Shaping an antibody against the Fusarium crystal protein ET79

The patch of ET79 that this antibody Fv covers has two parts. One is a polar stretch of strands dotted with aspartates and histidines, facing the heavy chain. The other is a group of loops displaying hydrophobic side chains, facing mostly the light chain. All structures and binding outcomes here are predictions from modeled complexes, not measurements.

Target sequence: MPARSTQITIENHTSQDFHGGHGGLDHGIWSENIPDTIPKGQSGTMRAESDGIMSGDQGYVIYTSAAGNLQFDFDNPYVGDNSYHPSVPNQFNVSSSGGDGNNCIITYTITEKLGHGHK

Starting design: VH: QVQLVQSGAEVKKPGASVKVSCKASGYTSRHDLDHWVRQAPGQGLEWMGRIRPYYGDTKYAPRLQDRVTMTRDTSTSTVYMELSSLRSEDTAVYYCARSNLEGLFNLKYWGQGTTVTVSS VL: DVVMTQSPLSLPVTLGQPASISCKSSQSLLHDEGLNILNWFQQRPGQSPRRLIYEASKRDSGVPDRFSGSGSGTDFTLKISRVEAEDVGVYYCMQALQAPVTFGQGTRLEIK

Folding the sequences together gives this model.
């Protein structure tokens, strides 16, 4: 196993597809590439890992939806706590689970807010 | 290089609050942390806490968590440290310091310090 | 909290002679893969602290090579091979492995 790794799972529980998946790394490499699309009702998985000893993985993932952009910033440093900063359009809710440890999985669940006109 | 420039000296009465600013020049990444460290006259250094200026999340030293608040203004690249219910033992020089993406709390860049005097 | 203990607290040194400062931590500062999360700072009179050494032994840019750091786990040493007049000040060790970040009491270096 690498010294650090972060698997990101995005569960799309909305009525919208997430498109244009891309990202960048401040540190590390992608060991599983970012999917181009996460269709409505489905999940997407990607994985960053450290690129050397005594190093971390840090970066971001972006998708576009009809409601606006989704962005998932992550940091799994060599020293210090992991940190995660999701940003989603106002029409969506985001929740997360996991993400602790050197080789971790963070799962984001994206849902639509109550009270919007559902069809 | 990053430069940290702090607000000027303050004189306060016990029970008041003080708010010290620290303005950063240059780029602030989402991984930068701004720390506050104080030094009472003739004494050593005490870490008070830190804020991530990009996101605004904080962590405070347990001894001070009830009295310290850190905030930031992203439009001016400025972080603030506010200490309430001041006591004479809060008389100190207050420093801001920045750690970078190495993630090691390394405190490479320091402000010039702000003297806060608490006296009746 | 991790307690950092420096010795000596006062260190008079003759110009051109070596100086050695000890720092002991109440817990190991050795992180996974063998890195020690310990830093040394210099504070000259009237100035802000300046980082000298990070990761126990790595010299910061611009720090003269007469400064060296060593040690592992709980026992660390800062050495100055030949003390110069500009080295007068207080030296602090600092652990950054866990919050709260804590400092040693400081060692005052003076020219005798």
């Amino acid at each position: 196993m690498p010294a650090r790794s972060t698997q990101i799972t995005i569960e799309n529980h909305t009525s919208q597809d997430f498109h244009g998946g891309h990202g960048g790394l401040d540190h590390g490499i992608w060991s599983e590439n970012i999917p181009d699309t996460i269709p409505k009702g489905q999940s997407g998985t990607m994985r960053a890992e450290s690129d050397g000893i005594m190093s971390g993985d840090q970066g971001y993932v972006i998708y576009t939806s009809a409601a606006g952009n989704l962005q998932f910033d992550f940091d799994n440093p060599y020293v210090g706590d992991n940190s995660y900063h999701p940003s989603v359009p106002n029409q969506f809710n985001v929740s997360s689970s996991g993400g602790d440890g050197n080789n971790c999985i963070i799962t984001y669940t994206i849902t639509e807010k109550l009270g919007h006109g559902h069809k | 290089q990053v430069q940290l420039v702090q607000s000027g000296a303050e004189v306060k009465k016990p029970g008041a609050s003080v708010k010290v600013s620290c303005k950063a020049s240059g780029y602030t990444s989402r991984h930068d942390l701004d720390h506050w460290v104080r030094q009472a006259p003739g004494q050593g250094l005490e870490w008070m806490g830190r804020i991530r200026p990009y996101y605004g999340d904080t962590k405070y030293a347990p001894r001070l968590q009830d009295r310290v608040t850190m905030t930031r203004d992203t439009s001016t690249s400025t972080v603030y440290m506010e200490l309430s219910s001041l006591r004479s033992e809060d008389t100190a020089v207050y420093y801001c310091a920045r750690s970078n993406l190495e993630g090691l709390f390394n405190l490479k860049y320091w402000g010039q310090g702000t003297t806060v005097t608490v006296s009746s | 909290d991790v307690v950092m203990t420096q010795s000596p607290l006062s260190l008079p040194v003759t110009l051109g002679q070596p100086a050695s400062i000890s720092c002991k931590s109440s817990q190991s500062l050795l992180h996974d893969e063998g890195l020690n999360i310990l830093n040394w700072f210099q504070q000259r009179p009237g100035q802000s602290p300046r980082r000298l050494i990070y990761e126990a032994s790595k010299r910061d840019s611009g720090v003269p090579d007469r400064f060296s750091g060593s040690g592992s786990g709980t026992d660390f040493t800062l050495k100055i091979s030949r003390v110069e007049a500009e080295d007068v000040g207080v030296y602090y060790c600092m652990q950054a492995l866990q919050a709260p970040v804590t400092f040693g009491q400081g060692t005052r270096l003076e020219i005798k």

Residues are numbered sequentially along each chain, not by an antibody scheme. Each step makes replacements in the running best, initially the starting design, and is judged against it.

Step 1. Problem: What does heavy-chain R30K + light-chain L35N, in CDR-H1 and CDR-L1, do? Solution: The pair is expected to hurt badly and is dropped. Heavy-chain Arg30 forms a salt bridge with target Asp26, while light-chain Leu35 rests against target Met54 and Tyr78. The variant cannot be placed reliably. Lysine keeps the charge with less reach, and asparagine gives up hydrophobic surface, so either could be responsible.

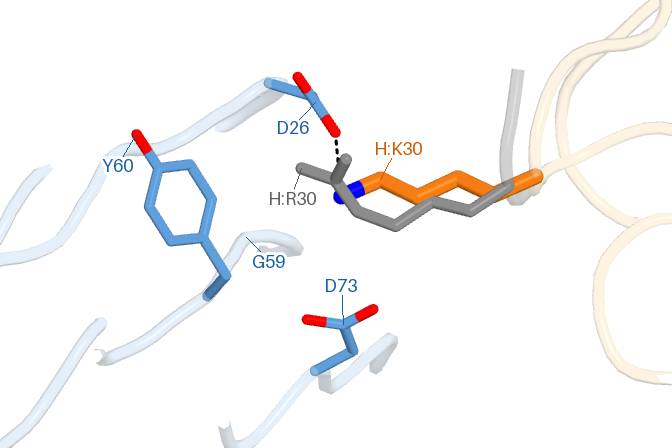
Heavy-chain R30K near target Asp26, Tyr60 and Asp73, with the old side chain gray, the new one orange and target residues blue. Dashes in these pictures mark polar contacts in a single prediction; the description keeps to bonds found in a majority of the models.

Step 2. Problem: How does heavy-chain R30T + light-chain H31D fare in the same loops? Solution: Predicted binding suffers greatly, so the starting design stays. Threonine cannot form the salt bridge to target Asp26. Light-chain His31 hydrogen-bonds to the backbone of target Tyr78 and lies against Tyr78 and Val79, a setting that probably suits aspartate poorly. No dependable arrangement emerges to show the new contacts.

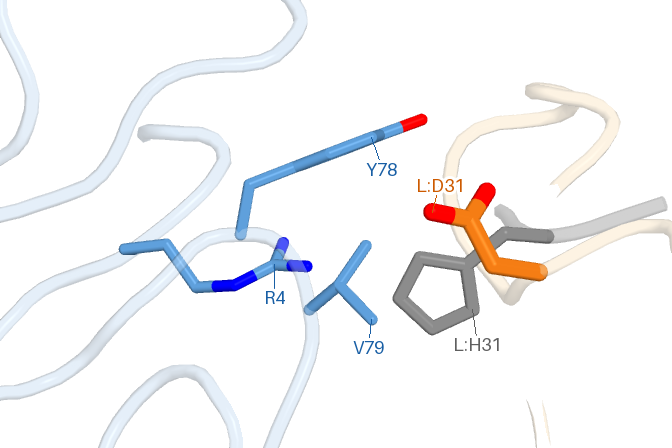
Light-chain H31D, with the variant overlaid on the earlier pose, near target Arg4, Tyr78 and Val79.

Step 3. Problem: What about heavy-chain D57I in CDR-H2? Solution: This replacement is expected to hurt severely and is discarded. Heavy-chain Asp57 only grazes target His85, and the variant's placement is uncertain, so the contacts do not explain so large a loss.

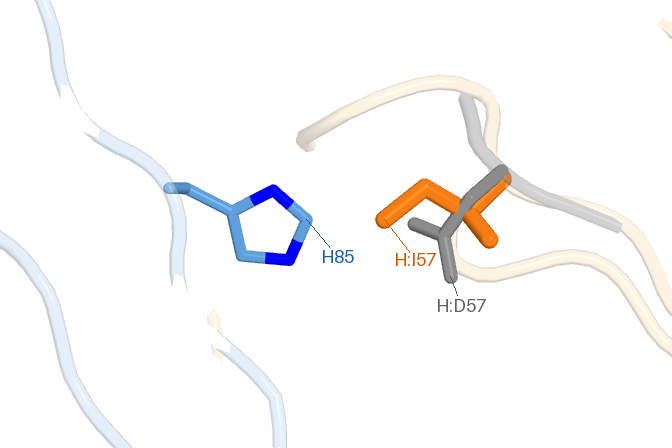
Heavy-chain D57I, with the variant overlaid on the earlier pose, beside target His85.

Step 4. Problem: What happens with heavy-chain R52G + light-chain H31D, in CDR-H2 and CDR-L1? Solution: A large predicted loss rules the pair out. Heavy-chain Arg52 brushes target Asp75, Ser83 and His85, and glycine leaves no side chain there. The variant finds no trustworthy fit. Light-chain H31D again accompanies a loss, which makes it suspect, though it is not tested alone.

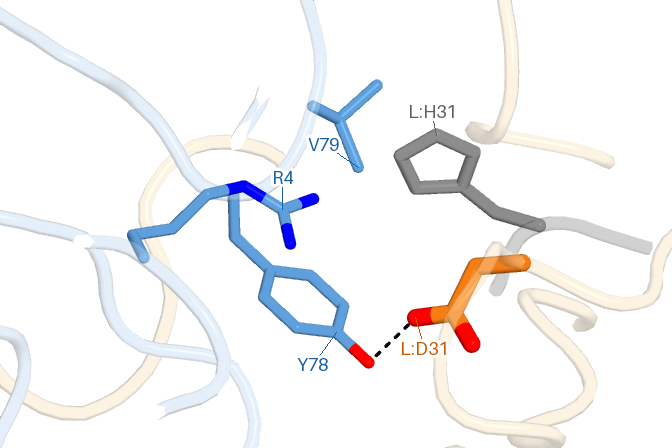
Light-chain H31D with target Arg4, Tyr78 and Val79.

Step 5. Problem: How does heavy-chain R52K fare in CDR-H2? Solution: It is expected to help and enters the running best. Where arginine made only glancing contact, lysine forms a salt bridge with target Asp75 and a hydrogen bond to Ser83. Heavy-chain Asp57 also gains a hydrogen bond to target His85. The smaller charged group may fit this polar site better than arginine's broad tip.

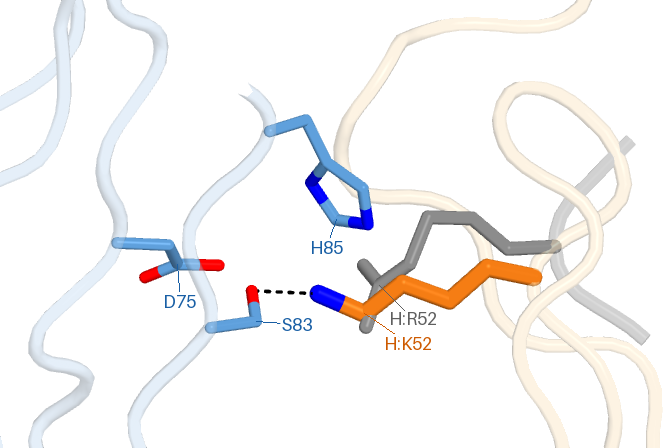
Heavy-chain R52K with target Asp75, Ser83 and His85.

Step 6. Problem: What does light-chain L97M do in CDR-L3? Solution: Methionine is expected to hurt, so leucine stays. Light-chain Leu97 lightly touches target Val79, whereas methionine holds no lasting target contact. Branched leucine may support the loop better than a flexible chain, but the evidence is thin.

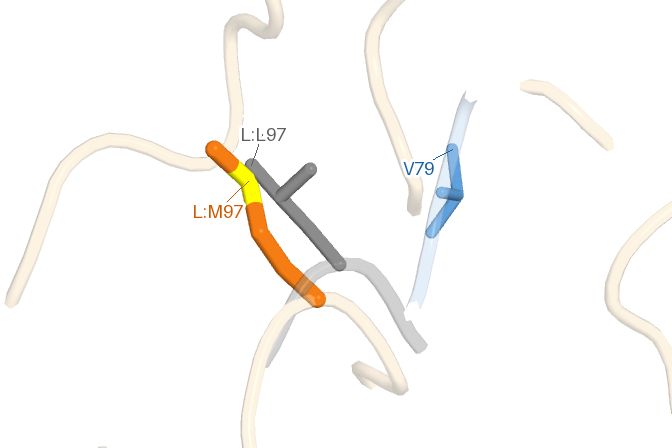
Light-chain L97M beside target Val79.

Step 7. Problem: What follows from heavy-chain L101N in CDR-H3? Solution: The replacement helps predicted binding and is carried forward. Neither leucine nor asparagine keeps a stable contact with the target at this stage, so the contacts leave the gain unexplained.

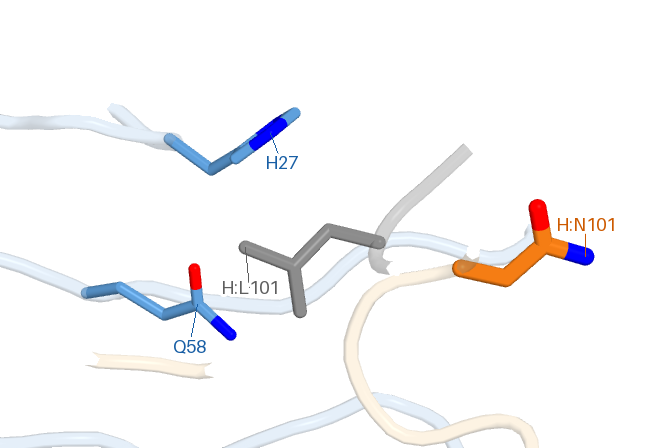
Heavy-chain L101N near target His27 and Gln58.

Step 8. Problem: What about heavy-chain G103I, further along CDR-H3? Solution: It is expected to make little difference, and glycine stays. Heavy-chain Gly103 skims target Pro77, Val79 and Gly80, while isoleucine makes no consistent contact. Heavy-chain Asn101 gains a hydrogen bond to target Asp75, so small gains and losses may cancel.

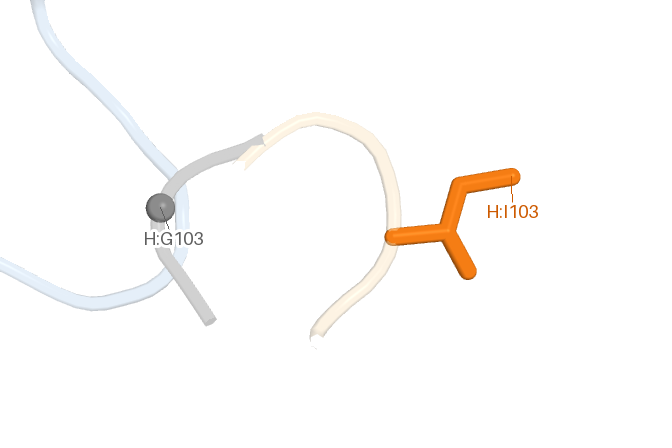
Heavy-chain G103I, with the old binder overlaid on the new pose and no target residue close enough to draw.

Step 9. Problem: How does heavy-chain G103L + light-chain D32A, in CDR-H3 and CDR-L1, fare? Solution: Together they are expected to hurt, and neither is kept. The leucine only brushes target Val79. Light-chain Ala32 retains the backbone hydrogen bond to target Tyr78 but loses aspartate's salt bridge with Arg4. That lost charge pairing is the likelier cause, although the replacements are not separated.

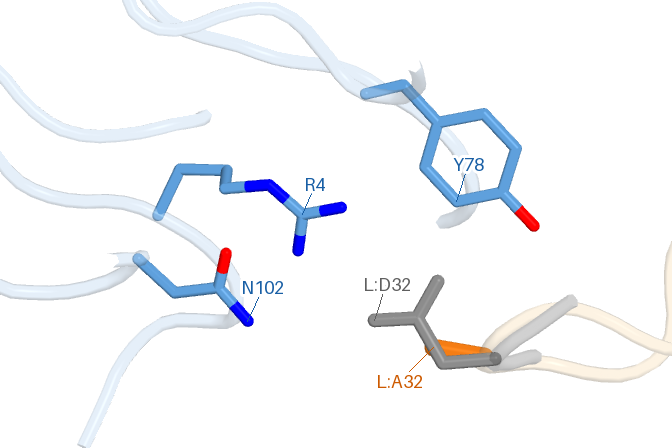
Light-chain D32A with target Arg4, Tyr78 and Asn102.

Step 10. Problem: What does light-chain E33D do in CDR-L1? Solution: Predicted binding weakens, leaving the running best unchanged. Light-chain Glu33 lies along target Ile53 and Met54 and hydrogen-bonds to the Met54 backbone. Aspartate instead touches and hydrogen-bonds to target Tyr78, while light-chain Asp32 loses its backbone bond to that residue. Since the charge is the same, reach appears to matter.

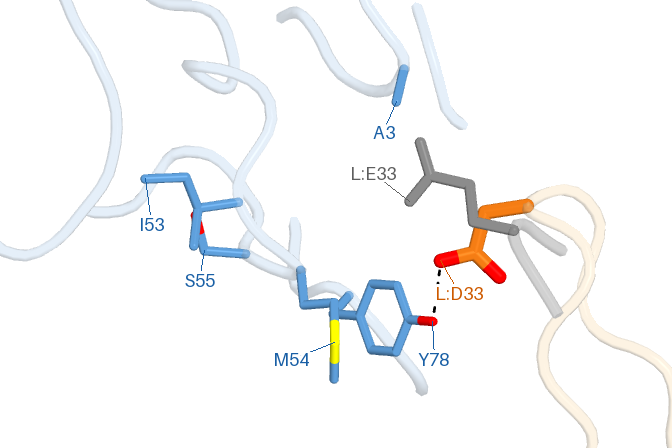
Light-chain E33D near target Ile53, Met54 and Tyr78.

Step 11. Problem: What happens with heavy-chain E102Y + light-chain E33I, in CDR-H3 and CDR-L1? Solution: This pair is expected to hurt greatly and is set aside. Heavy-chain Glu102 sits against target His27 and Gln58; tyrosine contacts His27, Ser55 and Pro77 and hydrogen-bonds to Gln58. Light-chain Ile33 meets target Met54 and Tyr78, but its side chain cannot bond to the Met54 backbone. Elsewhere, heavy-chain Arg30 gains a salt bridge with target Asp73, yet heavy-chain His31 loses its hydrogen bond to target Asp26, and light-chain Asp32 and Leu35 lose contacts with target Tyr78. The disturbance across both chains seems to outweigh the additions, with neither replacement clearly to blame.

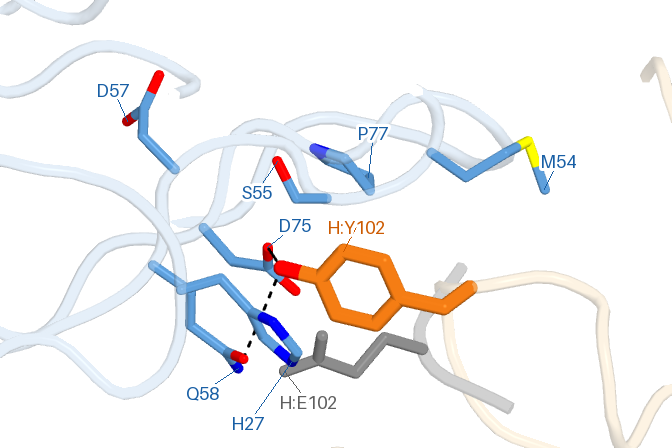
Heavy-chain E102Y near target His27, Ser55, Gln58 and Pro77.

Step 12. Problem: What follows from heavy-chain D57Q in CDR-H2? Solution: Expected binding falls sharply, so aspartate remains. Glutamine still leans on target His85 but loses the hydrogen bond. Taken with the isoleucine result, this suggests a need for a short, negatively charged side chain.

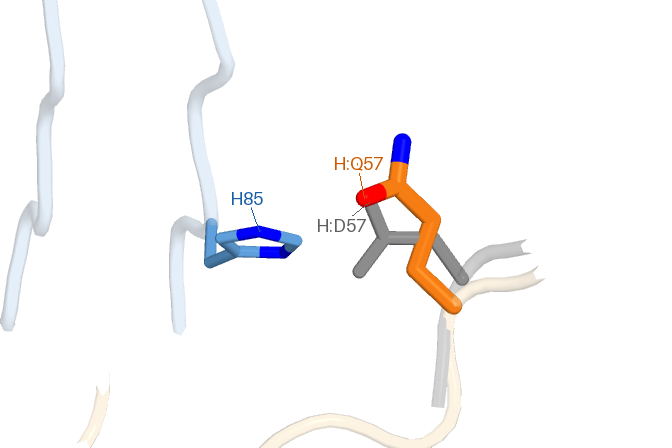
Heavy-chain D57Q beside target His85.

Step 13. Problem: What about heavy-chain G103T + light-chain A99E, in CDR-H3 and CDR-L3? Solution: The combination is expected to help and becomes the running best. Threonine gives up glycine's faint contacts without making stable ones of its own. Light-chain Ala99 has no regular target partner, and glutamate lands near target Asp81, normally an unfavorable meeting of like charges. Meanwhile, heavy-chain Asn101 gains a hydrogen bond to target Asp75, and heavy-chain Leu104 settles against target Tyr78. The benefit may therefore be indirect, though the same hydrogen bond brings no net gain in step 8. Neither replacement can be credited alone.

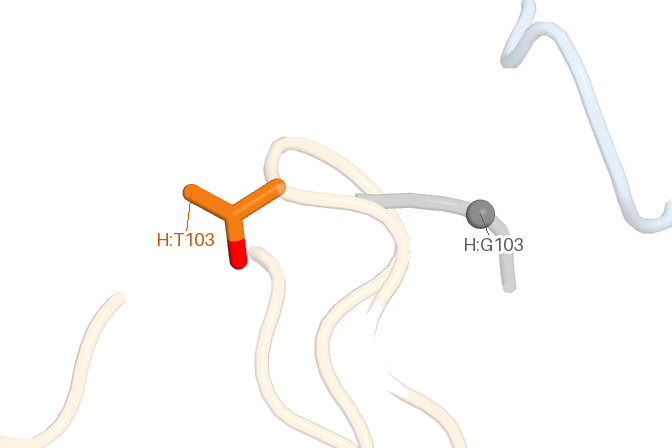
Heavy-chain G103T, with the old binder overlaid on the new pose and no target residue near enough to show.

Step 14. Problem: How does heavy-chain Y55W fare in CDR-H2? Solution: Tryptophan is expected to hurt and is not adopted. Both rings rest on target Asp73 and His85, but tyrosine's hydrogen bond to Asp73 disappears, as does the one from heavy-chain Asn101 to target Asp75. The hydroxyl probably offers something a larger ring cannot replace.

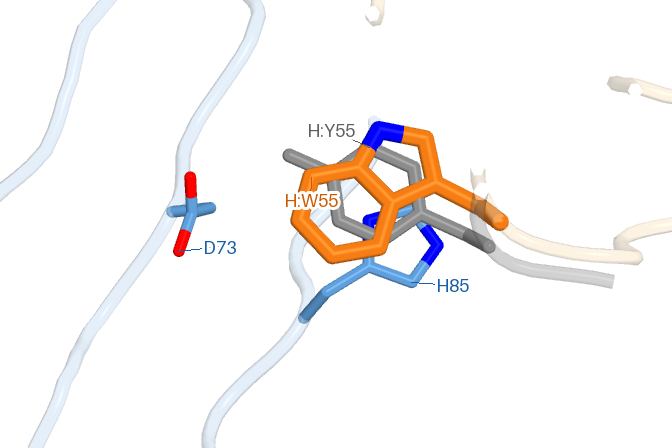
Heavy-chain Y55W with target Asp73 and His85.

The best design overall comes from step 13 and carries heavy-chain R52K + L101N + G103T with light-chain A99E. It is predicted to bind far better than the start, with moderate confidence in the modeled interface.

Final design: VH: QVQLVQSGAEVKKPGASVKVSCKASGYTSRHDLDHWVRQAPGQGLEWMGRIKPYYGDTKYAPRLQDRVTMTRDTSTSTVYMELSSLRSEDTAVYYCARSNNETLFNLKYWGQGTTVTVSS VL: DVVMTQSPLSLPVTLGQPASISCKSSQSLLHDEGLNILNWFQQRPGQSPRRLIYEASKRDSGVPDRFSGSGSGTDFTLKISRVEAEDVGVYYCMQALQEPVTFGQGTRLEIK

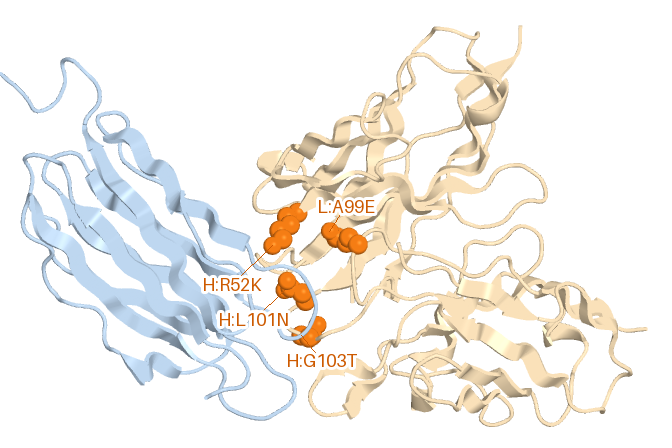
The final complex, with the target pale blue, the binder pale orange and side chains that differ from the start as orange spheres.

Along the target's strands, the predictions favor closely fitted polar partners. Heavy-chain position 52 does best with lysine, which in the final model keeps its bond to target Ser83, though not the Asp75 salt bridge. Heavy-chain Tyr55 and Asp57 supply hydrogen bonds to target Asp73 and His85, respectively, and the small amide of heavy-chain Asn101 ends up bonding to target Gln58 and Asp75. Positive heavy-chain Arg30 and Lys59 pair with target Asp26 and Asp81, though neither is tested alone.

Around the target's loops, the models favor hydrophobic cover for Met54, Tyr78 and Val79, provided by light-chain Leu35 and Ile37 and heavy-chain Leu104. Polar anchors sit alongside: light-chain His31 for target Tyr78, acidic light-chain Asp32 for target Arg4, and the longer light-chain Glu33 for the target Met54 backbone. Heavy-chain Thr103 and light-chain Glu99 are supported only as a pair. The predictions argue against shortening or neutralizing those anchors, swapping light-chain Leu97 for methionine, replacing heavy-chain Asp57 with a neutral residue, or trading a well-placed hydrogen bond for extra bulk.